Engineer: The target is a transcription regulator PadR C-terminal domain-containing protein: MLLRLRAAAVVGTDGLEADLRRHRELHARQLAEYREIERRDFPPGKDGPEDRLRHLVLRAGIDLETFWTQWLDHALSEFARLPDTARE
The starting antibody Fv, with heavy chain (HC) and light chain (LC) each numbered sequentially, is: VH: EVQLQQSGAELVKPGASVKLSCTASGFEFTDYYIHWVKQRPEQGLEWIGRIRPGNGDTRYDPKFQGKATITADTSSNSAYLQVSSLTSEDTAVYYCARGIIFIDNLNYWGQGTSVTVSS VL: DIQMTQTTSSLSASLGDRVTISCRASQDIRLNLNWYQQKPDGTVKLLIYYSRMLRSGVPSRFSGSGSGTDYSLTISNLEQEDVATYFCQQDYSYPLTFGGGTKLEIK

Analyst: Every structure and binding outcome here is computed, not measured.

Engineer: The first round pairs HC D31W with HC I103L. Is affinity likely to rise or fall?

Analyst: Likely to fall sharply. HC D31 in CDR-H1 forms salt bridges with target R21 and R24, while HC I103 in CDR-H3 packs against target A28, L31 and T69. The variant has no reliable pose, so its contacts are unknown. Losing the acid or reshaping the hydrophobic side chain could each contribute.

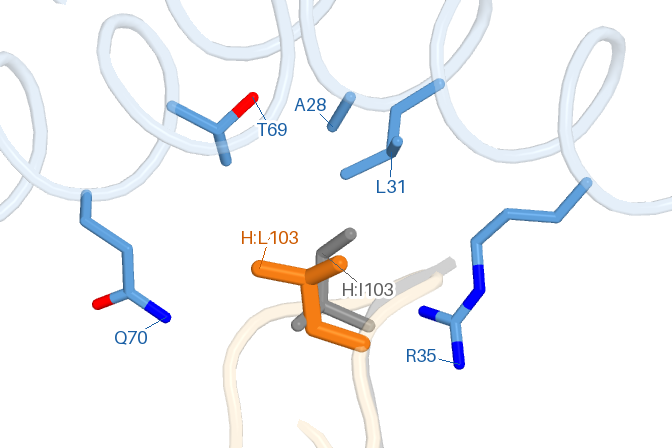
HC I103L near target A28, L31 and T69, with the old side chain gray, the new one orange and the target's residues blue. Throughout, dashed lines are the polar contacts of just the one model drawn; the description keeps to bonds found in a majority of the models.

Engineer: With LC Y50R and LC R52L, is predicted binding stronger or weaker?

Analyst: Weaker, again without a trustworthy pose. Both sit in CDR-L2. LC Y50 rests on target I62, D63 and T66 and hydrogen-bonds to D63, which also forms a salt bridge with LC R52. Leucine cannot keep that bridge, and moving the arginine to position 50 apparently does not compensate.

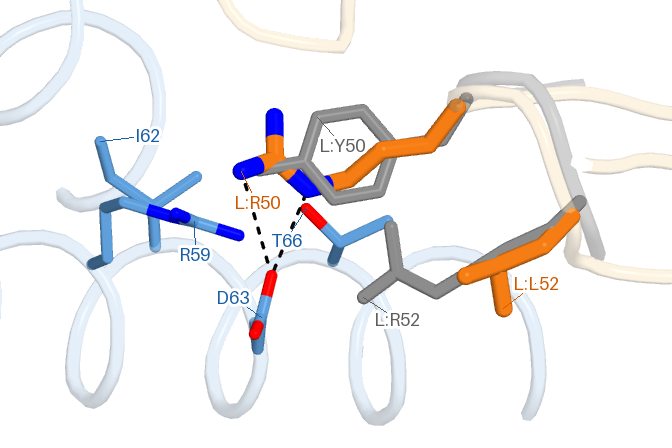
LC Y50R and R52L beside target I62, D63 and T66.

Engineer: Does the antibody bind better with HC D31E and LC Y50F?

Analyst: No, it is predicted to bind far worse, and its placement is uncertain. Both look conservative, but glutamate lengthens the acid facing target R21 and R24, and phenylalanine lacks the hydroxyl for bonding to target D63. Precise polar geometry may matter at either site. The starting design stays.

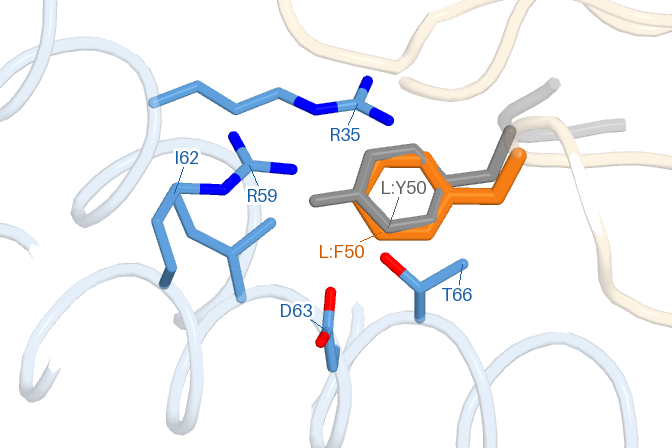
LC Y50F near target I62, D63 and T66.

Engineer: Does a variant with LC Y49L and LC Y92W hold on more tightly?

Analyst: In the model, yes, and both carry forward. At framework position 49, leucine keeps the packing on target Q70 but gives up T66, while nearby LC M53 gains target F67 and Q70. In CDR-L3, LC W92 retains tyrosine's packing and backbone hydrogen bond with target R39 and adds E38. The larger ring plausibly covers more of those long side chains, though the credit cannot be divided.

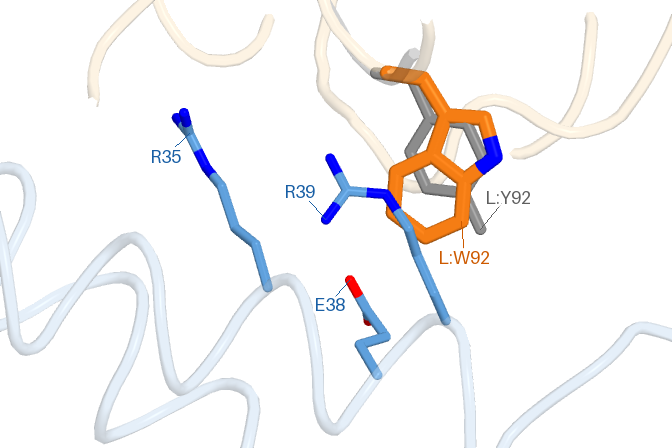
LC Y92W beside target E38 and R39.

Engineer: Consider HC Y32E with LC D91R. Do they raise, lower or preserve binding?

Analyst: They lower predicted binding greatly, leaving no dependable pose. In the best design so far, HC Y32 lies against target R24 and hydrogen-bonds to it and to D73, while LC D91 only grazes target R35 and R39. An acid near D73 and a base near those arginines could both be repelled.

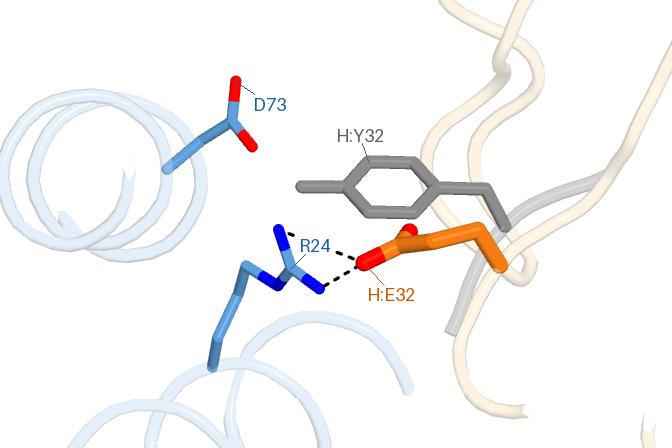
HC Y32E near target R24 and D73.

Engineer: Are LC R30L and LC Y50V likely to gain or lose affinity?

Analyst: Likely to lose it. LC R30 in CDR-L1 packs on target E38 and H55 and bonds to the F42 backbone, though it sits near the like-charged R59. Leucine keeps E38 and gains a backbone hydrogen bond to R59, but loses H55 and F42. LC V50 keeps target T66 but misses I62. Both replacements may be too short.

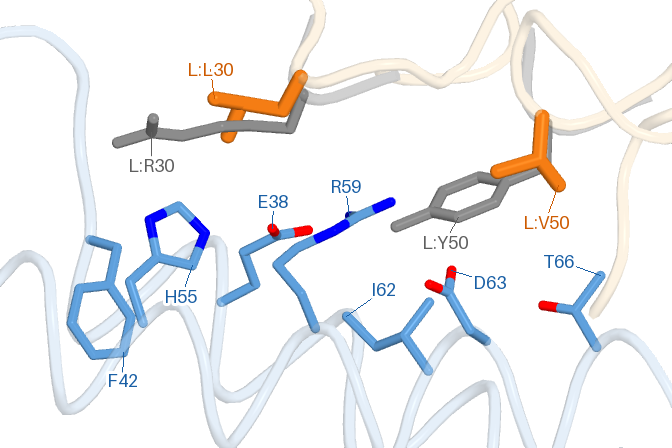
LC R30L and Y50V among target E38, F42, H55, I62 and T66.

Engineer: Stronger or weaker with HC F102G and LC R55F?

Analyst: Weaker, by prediction. HC F102 in CDR-H3 covers target A28, R29 and A32, whereas glycine only brushes A32. LC position 55 scarcely reaches target Q70 with either side chain. Elsewhere, LC N32 switches its hydrogen bond from target R35 to E38, and LC R30 and L49 lose packing on target E38 and Q70, respectively. Removing the HC ring is a plausible cause, though not an isolated one.

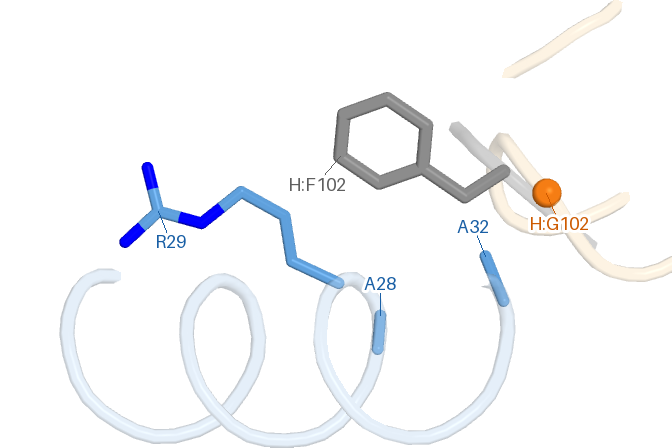
HC F102G beside target A28, R29 and A32.

Engineer: Is binding better with HC I103F and LC D28G?

Analyst: No, it is modelled as worse. HC F103 keeps target A28 and L31 and adds T69, while glycine in CDR-L1 gives up most of the contact LC D28 makes with target P44. That loss or a more flexible loop might be responsible, or the ring may fit poorly despite touching more.

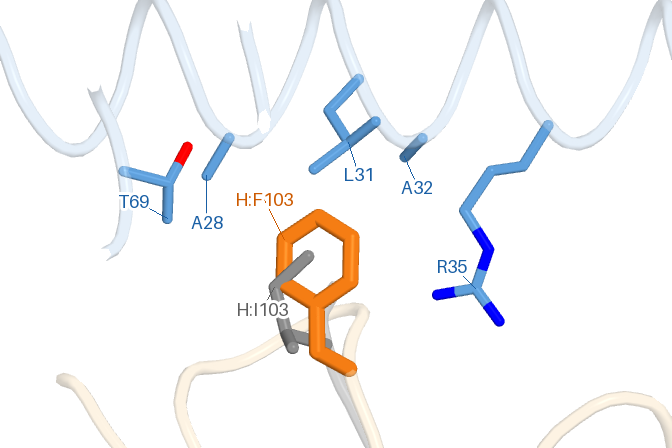
HC I103F near target A28, L31 and T69.

Engineer: Do HC Y32N and LC R30Y tighten the grip?

Analyst: The prediction says yes, and this becomes the best design so far. LC Y30 preserves arginine's contacts with target E38, H55 and the F42 backbone without placing a positive charge beside R59, which probably helps. HC N32 still hydrogen-bonds to target R24, but loses the packing there and the bond to D73. HC D31 trades its R24 salt bridge for a backbone hydrogen bond, HC R98 now sits near that like-charged residue, and HC F102 leaves target A32. The pair is favored despite these apparent costs.

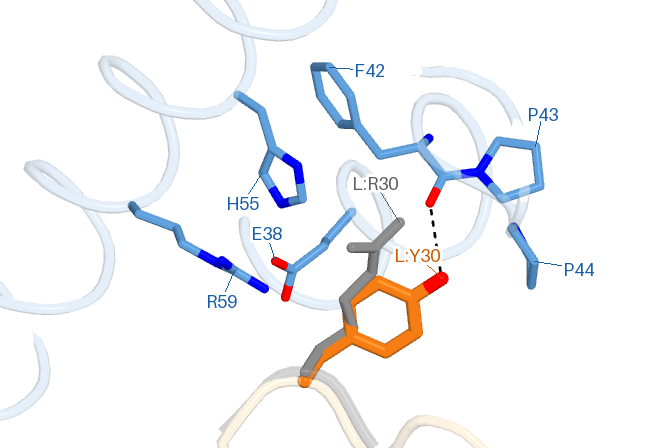
LC R30Y among target E38, F42, H55 and R59.

Engineer: What do HC I103V and HC N107D do to binding?

Analyst: They lower it a great deal in the model. Valine barely reaches target A28 and L31, where isoleucine packs. In the same loop, aspartate replaces a hydrogen bond to target D73 with a meeting of negative charges. A new salt bridge from HC E28 to target R21 and a hydrogen bond from LC S56 to target H74 seem insufficient to compensate.

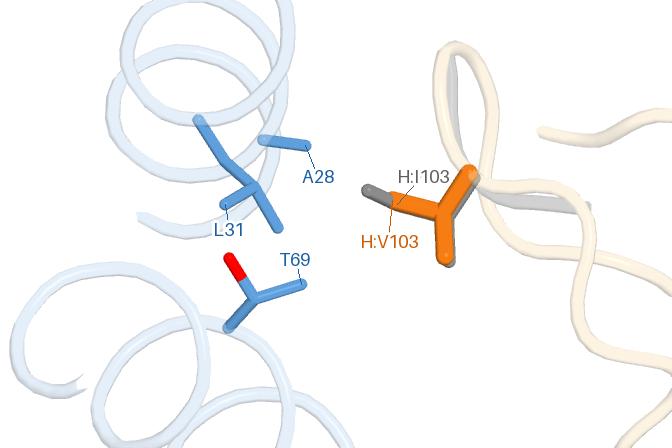
HC I103V beside target A28, L31 and T69.

Engineer: Would HC F102N with LC Y50P gain or lose affinity?

Analyst: A large loss is expected. HC N102 touches target A32 instead of A28 and R29. LC P50 leaves target I62 and only skims T66, while LC R52 loses its D63 salt bridge and LC M53 its Q70 packing. Proline may distort CDR-L2. New contacts with target S77 and R59 apparently cannot offset the loss of both rings.

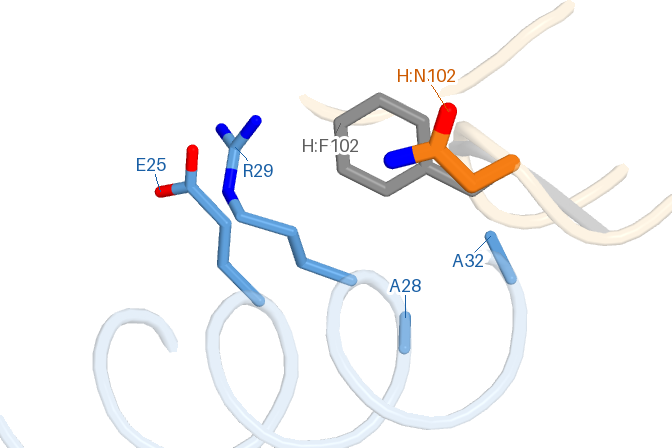
HC F102N near target A28, R29 and A32.

Engineer: Is binding stronger or weaker with HC E28Y and HC Y108M?

Analyst: Neither; it is predicted to be about equal, so the pair is not kept. HC Y28 retains the packing on target R21 and adds packing and a hydrogen bond with E17. HC Y108 only grazes target D73 and S77, and methionine makes no lasting contact, though HC V2 now meets S77. The contacts do not explain why the additions bring no gain.

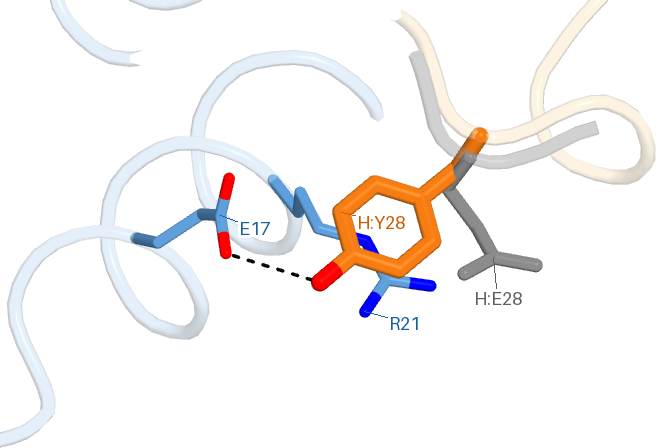
HC E28Y beside target E17 and R21.

Engineer: Do HC I100V and HC I101R improve binding?

Analyst: No, the prediction is far worse, with no credible pose. In CDR-H3, HC I100 nestles against target R24, T69 and D73, while HC I101 hardly touches A28. Valine may underfill the first site, and arginine may be unwelcome near target R24 and R29.

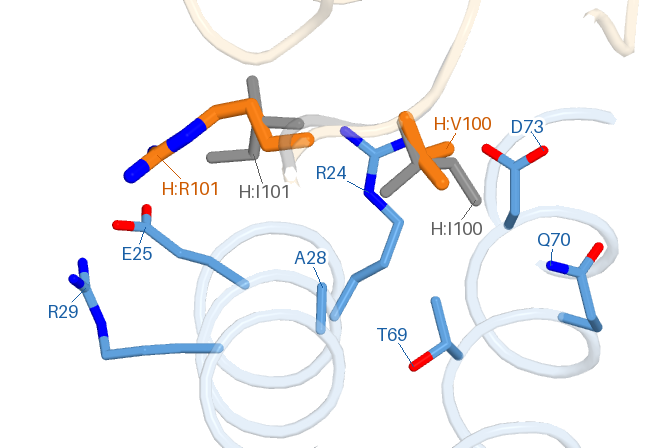
HC I100V and I101R laid onto the earlier design's pose, near target R24, A28, R29, T69 and D73.

Engineer: Does the antibody hold on more tightly with LC L49T and LC W92Y?

Analyst: Seemingly not; its modelled grip loosens greatly. LC T49 barely meets target Q70, and LC M53 loses Q70 too. LC Y92 still packs on target R39, but without tryptophan's E38 contact or the backbone bond to R39. LC D91 also loses its backbone bond to target R35. This supports the pairing of LC L49 and W92 without separating their effects.

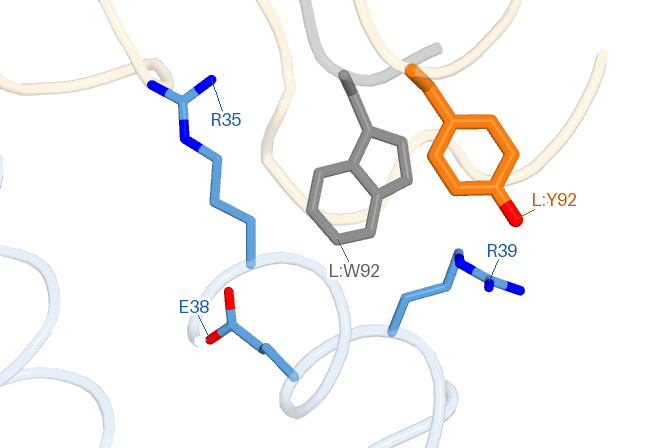
LC W92Y near target R35, E38 and R39.

Engineer: Consider HC I100E and LC D91N. Is binding raised, lowered or preserved?

Analyst: Much lowered, as computed, and no pose is convincing. Glutamate would put a charge where HC I100 packs against the acidic target D73. Asparagine could in principle keep LC D91's backbone bond to target R35, but removes a complementary charge. Either could hurt.

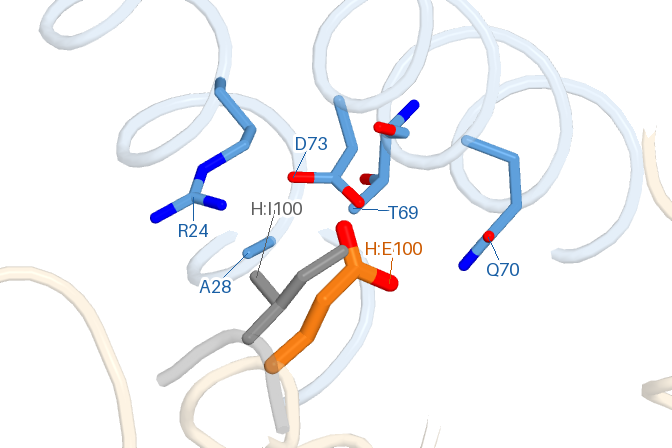
HC I100E laid onto the earlier design's pose, near target R24, T69 and D73.

Engineer: Which design is best overall?

Analyst: The one carrying HC Y32N with LC R30Y, Y49L and Y92W. It has a confidently modelled interface and is predicted to bind far better than the start: VH: EVQLQQSGAELVKPGASVKLSCTASGFEFTDNYIHWVKQRPEQGLEWIGRIRPGNGDTRYDPKFQGKATITADTSSNSAYLQVSSLTSEDTAVYYCARGIIFIDNLNYWGQGTSVTVSS VL: DIQMTQTTSSLSASLGDRVTISCRASQDIYLNLNWYQQKPDGTVKLLILYSRMLRSGVPSRFSGSGSGTDYSLTISNLEQEDVATYFCQQDWSYPLTFGGGTKLEIK

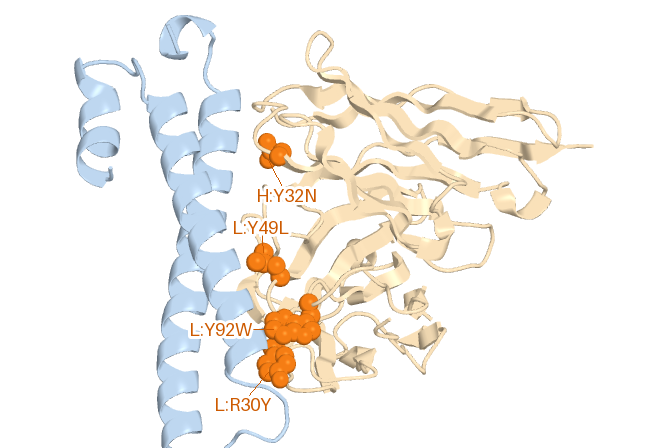
The whole final complex, with the target pale blue, the binder pale orange and side chains that differ from the start as orange spheres.

Engineer: What does this target want from a binder?

Analyst: The predictions favor hydrophobic cover on its helices, with well-matched polar partners alongside, although paired mutations leave each preference an inference. In CDR-H3, that means HC I100 on target R24, T69 and D73, HC F102 on A28 and R29, and HC I103 on A28 and L31. Target D73 pairs with HC R98 and neutral N107, and target R21 and R24 with HC D31 and N32.

On the light chain, the predictions favor aromatics: LC Y30 by target E38 and H55, LC W92 on E38 and R39, and LC Y50 on I62. LC L49 and M53 cover target Q70, LC R52 pairs with target D63, and LC D91 meets target R35. They argue against shrinking the packing residues, adding acids near target D73 or bases beside its arginines, and assuming that a conservative swap or an extra contact is enough to preserve or improve the fit.